Shaping a nanobody against an MmcQ/YjbR family protein

A lone tryptophan sits on a strand at this binding site, offering a broad ring to lean against and a ring NH that can donate a hydrogen bond. The site also holds leucines, isoleucines, a methionine and positively charged lysines. It belongs to our target, an MmcQ/YjbR family DNA-binding protein from Phenylobacterium sp. Every structure and binding effect described here is computed rather than measured.

The target sequence: MTSPPPAAVPQASALRAAIQAMPGAGGSPLALPSARGVTLWKVMGRMFAIQTDAPKNQSVILKCDPHLAEILKQQYAGVGHRSHLDRRFWISVTLDADVPLAETQRLVAHSYDLVRAGLTRKQKAELEALAT

The starting nanobody: QVQLQESGGGLVQAGGSLKLSCTASGLTISDFNMGWFRQIARKKREFVASIDAKDGILNYLDSVKGRFIISRDDAKNTLYLQMNSLKPEDTAVYYCAAGFPFSSVYDPSEYKYWGQGTQVTVSS

Residues are numbered sequentially along each chain, with no antibody numbering scheme. At the start, all three binding loops of the nanobody (CDR1, CDR2 and CDR3) touch the target. A script chooses the replacements, always working from the best design so far.

The first candidate carries F102T and V105E in CDR3, which greatly weaken predicted binding. The binder's F102 rests against target V38 and R82, while V105 has no lasting contact. The variant cannot be placed reliably on the target. Losing the aromatic ring is a plausible cause, though the new charge at 105 may contribute.

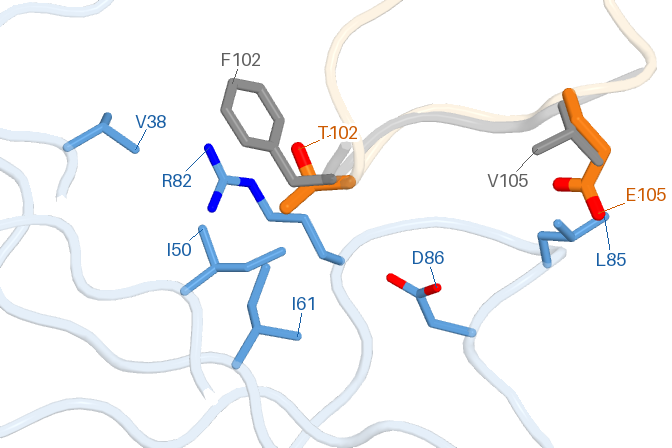
F102T and V105E laid onto the earlier pose near target V38, I50 and R82, with old side chains gray, new ones orange and target residues blue. These views use one predicted model apiece and draw its polar contacts as dashes; the text follows the consensus of the predictions, so the two can differ.

Against the target, D55E and G56D in CDR2 with F102W in CDR3 make for a better predicted binder. The longer E55 keeps a backbone hydrogen bond to target R46, gains a salt bridge with K63 and leans on W90. The binder's W102 holds on to target V38 and R82 and extends over the hydrophobic L30 and I50, while D56 only grazes target R46. Extra reach at 55 and 102 probably helps, though the credit cannot be divided. All three replacements carry forward.

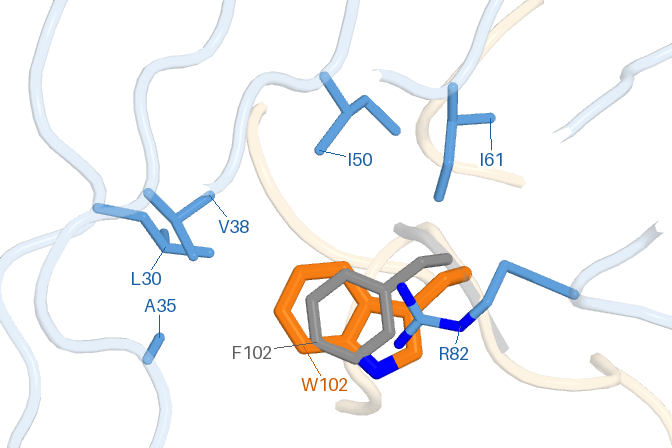
F102W among target L30, V38, I50 and R82.

Here D31F in CDR1 and K54Y in CDR2 sharply lower predicted binding. Beforehand, the binder's D31 touches target L40 and pairs with K42, while its K54 lies along target M47, I50 and W90 and pairs with D86. Neutral rings cannot form those salt bridges and may crowd the interface, but the variant has no dependable structure to check.

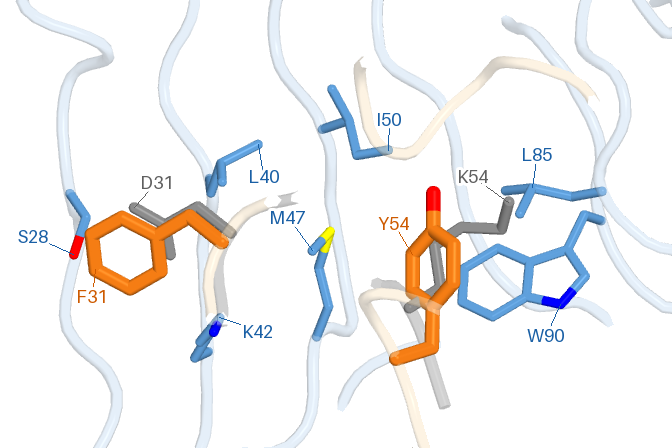
K54Y and D31F with target L40, K42, M47 and W90.

Set G26I and D31E in CDR1, plus P101Y in CDR3, against the best design so far, and the existing design has a large predicted advantage. Its G26 brushes target L32, its D31 pairs with K42, and its P101 nestles against M47 and I50. No convincing pose emerges for the variant. Tyrosine may be too bulky for the proline's place, or the longer acid at 31 may fit poorly despite keeping its charge.

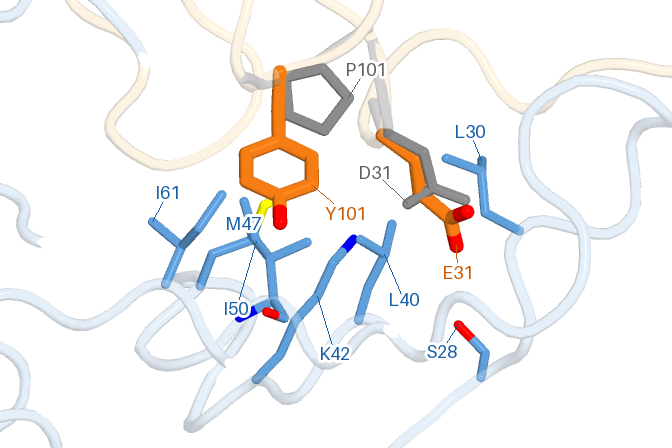
P101Y and D31E laid onto the earlier pose beside target L40, K42, M47 and I50.

K54V in CDR2 and S104N in CDR3 strengthen predicted binding. Valine gives up lysine's salt bridge to target D86 and its contact with I50, and sits against M47, L85 and W90, a nonpolar patch that seems to suit it. Binder position 104 shifts from target L85 to H84. Nearby, the binder's W102 lets go of target R82 and gains a backbone-to-backbone hydrogen bond with H84, while P101 loses target I50. Both replacements stay and share the credit.

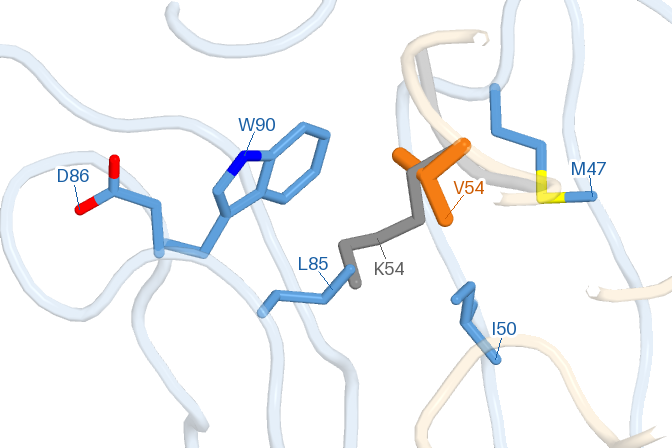
K54V beside target M47, L85, D86 and W90.

V54L and E55G in CDR2 make for a far worse binder in the prediction. Leucine keeps valine's partners and adds target I50, which the binder's P101 also regains. Glycine, however, loses all of glutamate's links to target R46, K63 and W90. That loss likely outweighs the added hydrophobic contact.

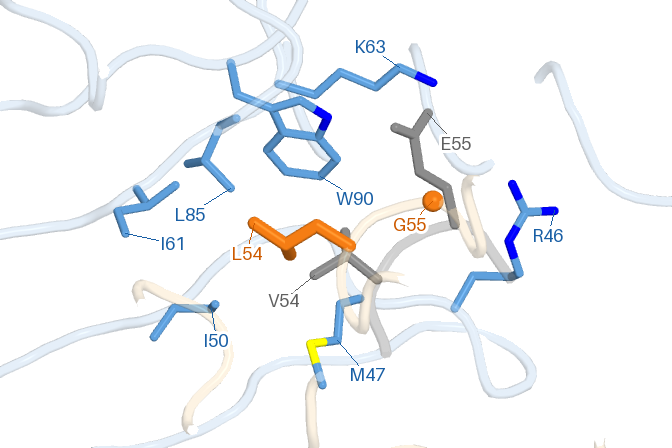
V54L and E55G with target R46, I50, K63 and W90.

With E55R in CDR2 and F100W and P101R in CDR3, expected binding falls steeply. In the best design so far, F100 lies on target L30, S34 and A35, and P101 on L40 and M47. The variant's pose is too uncertain to read. Arginine at 55 would face the like-charged target K63, and at 101 it would bring charge into a nonpolar spot, so either could hurt, as could the larger ring at 100.

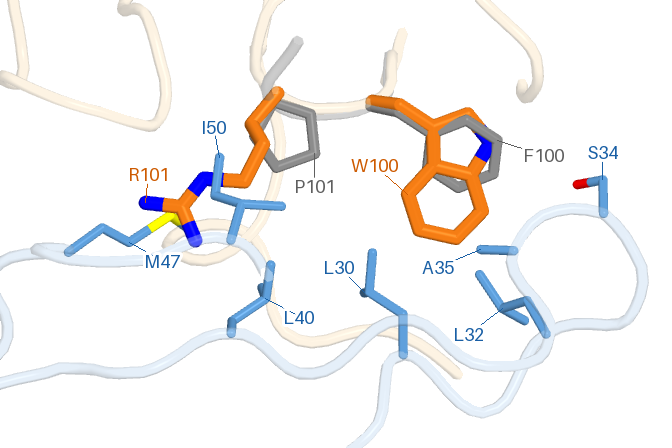
F100W and P101R laid onto the earlier pose near target L30, S34, L40 and M47.

S30N and F32Y in CDR1 with S103D in CDR3, compared with the best design so far, give roughly a tie in predicted binding. Tyrosine covers target L30 and L32 just as phenylalanine does. Binder position 30 still only skims target K42 and M47, and 103 skims H84. None of these replacements is kept.

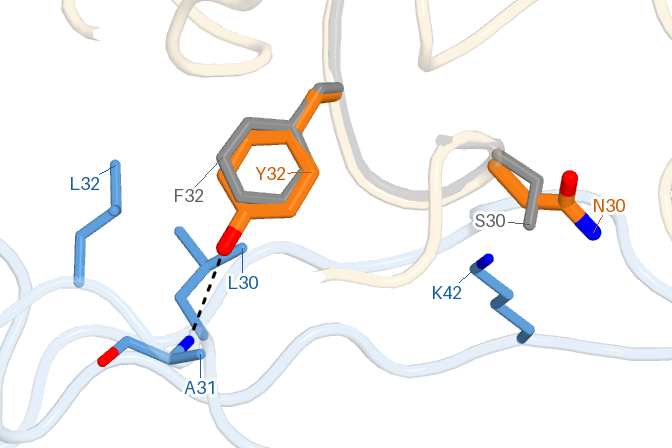
F32Y and S30N near target L30, L32 and K42.

F32W in CDR1 and E55K in CDR2 weaken modelled binding by a wide margin. Tryptophan retains the contacts with target L30 and L32. Lysine loses glutamate's bonds to target R46, K63 and W90 and merely brushes D86 and W90. Reversing the charge opposite K63 looks like the main cost.

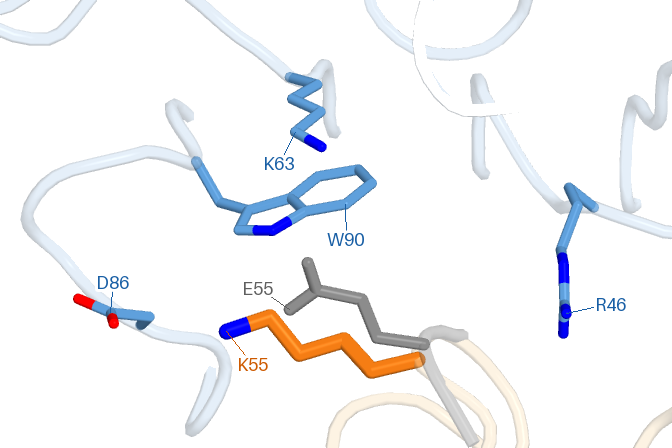
E55K with target R46, K63, D86 and W90.

V54I in CDR2 with S103A and E110K in CDR3 makes for a worse predicted binder. Isoleucine trades target L85 for I50, and K110 loses glutamate's faint touch on target H84. The binder's A103 gains a backbone hydrogen bond to H84, but its W102 loses one. These small rearrangements point to no single cause.

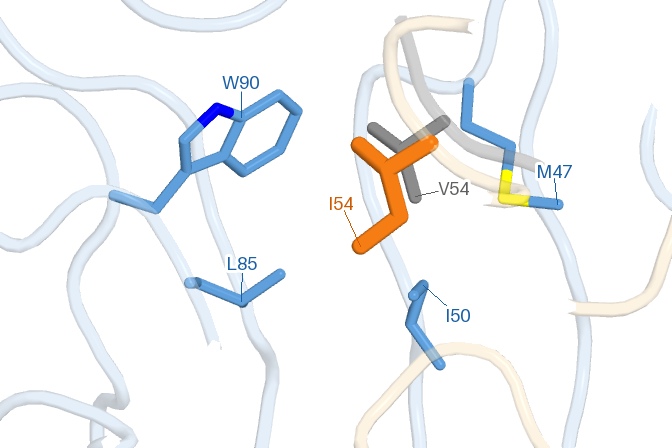
V54I among target M47, I50, L85 and W90.

Here F32Y in CDR1 and F100Y in CDR3 keep predicted binding about steady. Y32 has the same partners as before, while Y100 hydrogen-bonds to target S34 and adds L32 to its contacts with L30 and A35. The new bond brings no clear gain, perhaps because it only replaces bonds to water. Neither replacement carries forward.

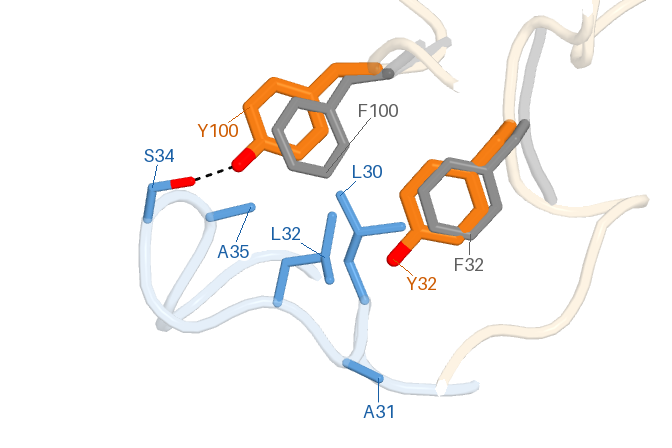
F100Y and F32Y along target L30, L32, S34 and A35.

Weigh A53M and D56E in CDR2 against the best design so far, and predicted binding strongly favors the existing design. Methionine turns a light touch on target M47 into real packing. But the binder's D56 by now forms a salt bridge with target R46, and E56 only grazes G45 and R46. The lost bridge or the added bulk might matter, though the contacts hardly explain so large a drop.

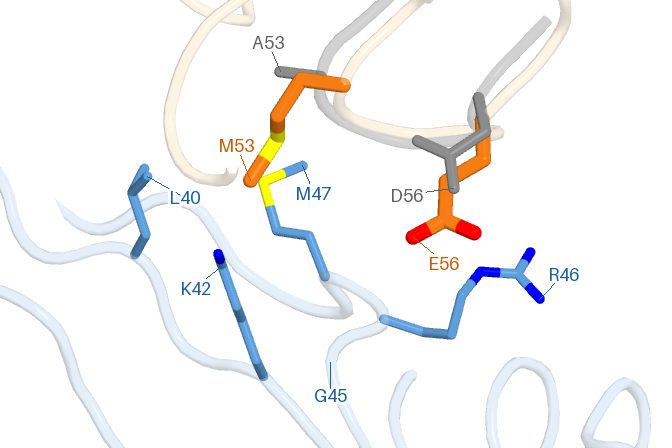
A53M and D56E next to target G45, R46 and M47.

F32V in CDR1 and D52T in CDR2 strengthen computed binding. Valine scarcely reaches target L30 and L32, where phenylalanine sits firmly, and position 52 has no stable contact before or after. Their neighbors adjust: the binder's L27 and F100 settle onto target L32, F100 leaves L30, and P101 moves from M47 to L30. The binder's D56 also loses its bridge to target R46, so that bridge appears dispensable. The loops may simply sit better, but the contacts leave the reason open. Both replacements are kept.

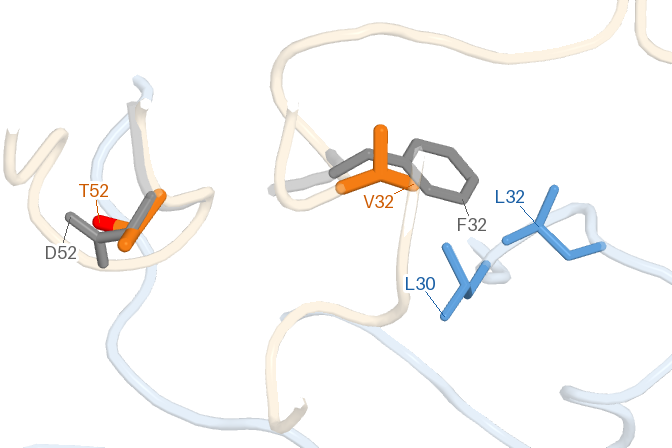
F32V and D52T with target L30 and L32.

L27Q in CDR1 and S103L in CDR3 make for a binder predicted to be worse. Glutamine stays against target L32 and adds a hydrogen bond to its backbone, while leucine, like serine, hardly meets target H84. The binder's V32, F100 and W102 even gain packing, so the contacts do not account for the decline.

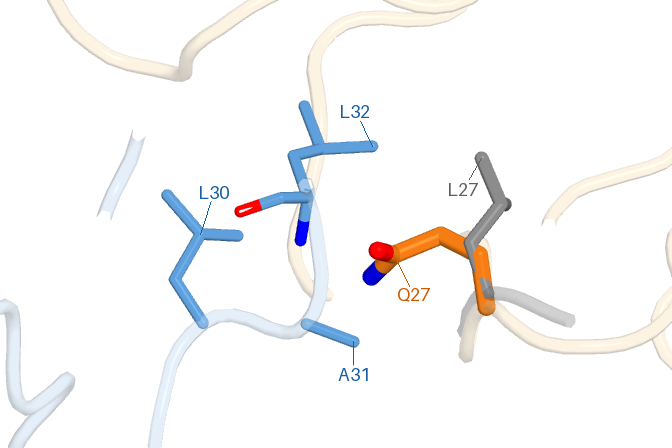
L27Q beside target L30, A31 and L32.

V54D in CDR2 with F100I and W102V in CDR3 greatly lowers predicted binding. Aspartate puts a charge against target M47 and W90 and loses L85. I100 leaves the target's L32, S34 and A35. V102 finds target I61, R82 and W90 but gives up L30, V38 and the backbone bond to H84. The binder's E55 also loses target W90, although its Y113 gains hydrogen bonds to S34. The smaller CDR3 side chains and the misplaced charge may both be costly.

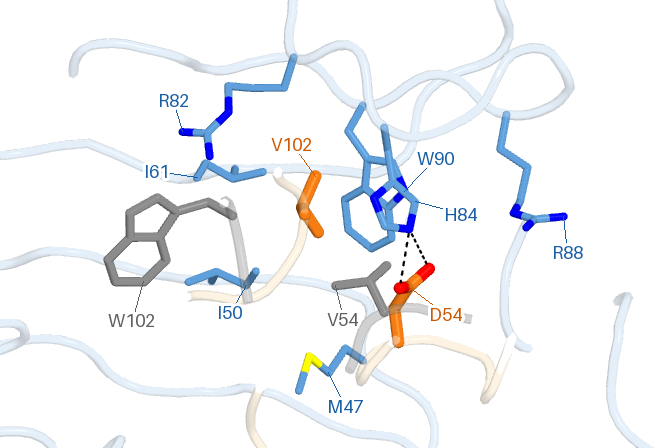
W102V and V54D among target M47, I50, R82, H84 and W90.

The best design overall carries F32V, D52T, K54V, D55E, G56D, F102W and S104N. It is predicted to bind far better than the start, with a confidently modelled interface.

Its sequence: QVQLQESGGGLVQAGGSLKLSCTASGLTISDVNMGWFRQIARKKREFVASITAVEDILNYLDSVKGRFIISRDDAKNTLYLQMNSLKPEDTAVYYCAAGFPWSNVYDPSEYKYWGQGTQVTVSS

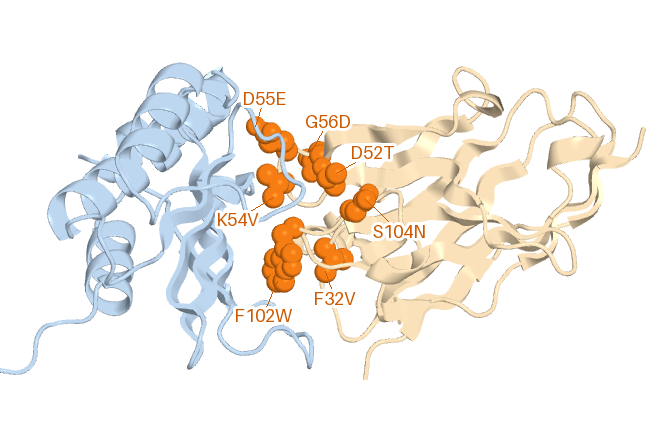
The whole final complex, with the target pale blue, the binder pale orange and side chains that differ from the start as orange spheres.

What does this target want? Replacements always come in groups here, so each preference is an inference. The predictions favor a large aromatic at binder position 102, with tryptophan covering target L30, V38 and I50. They favor glutamate at 55, reaching target K63 and W90, and a compact valine at 54 against target M47, L85 and W90. Supporting these are phenylalanine or tyrosine at 100 along the target's L32 to A35 loop, proline at 101 and aspartate at 31 opposite target K42. The binder's L27 and Y113 rest on target L32 and its N104 on H84, while binder position 32 needs no ring.

The predictions disfavor candidates that shrink 102, put glycine or a positive charge at 55, place an acid or a ring at 54, or swap the proline at 101 for something bulky. They favor keeping this hydrophobic core and the salt bridges to target K42 and K63 intact over collecting extra contacts around them.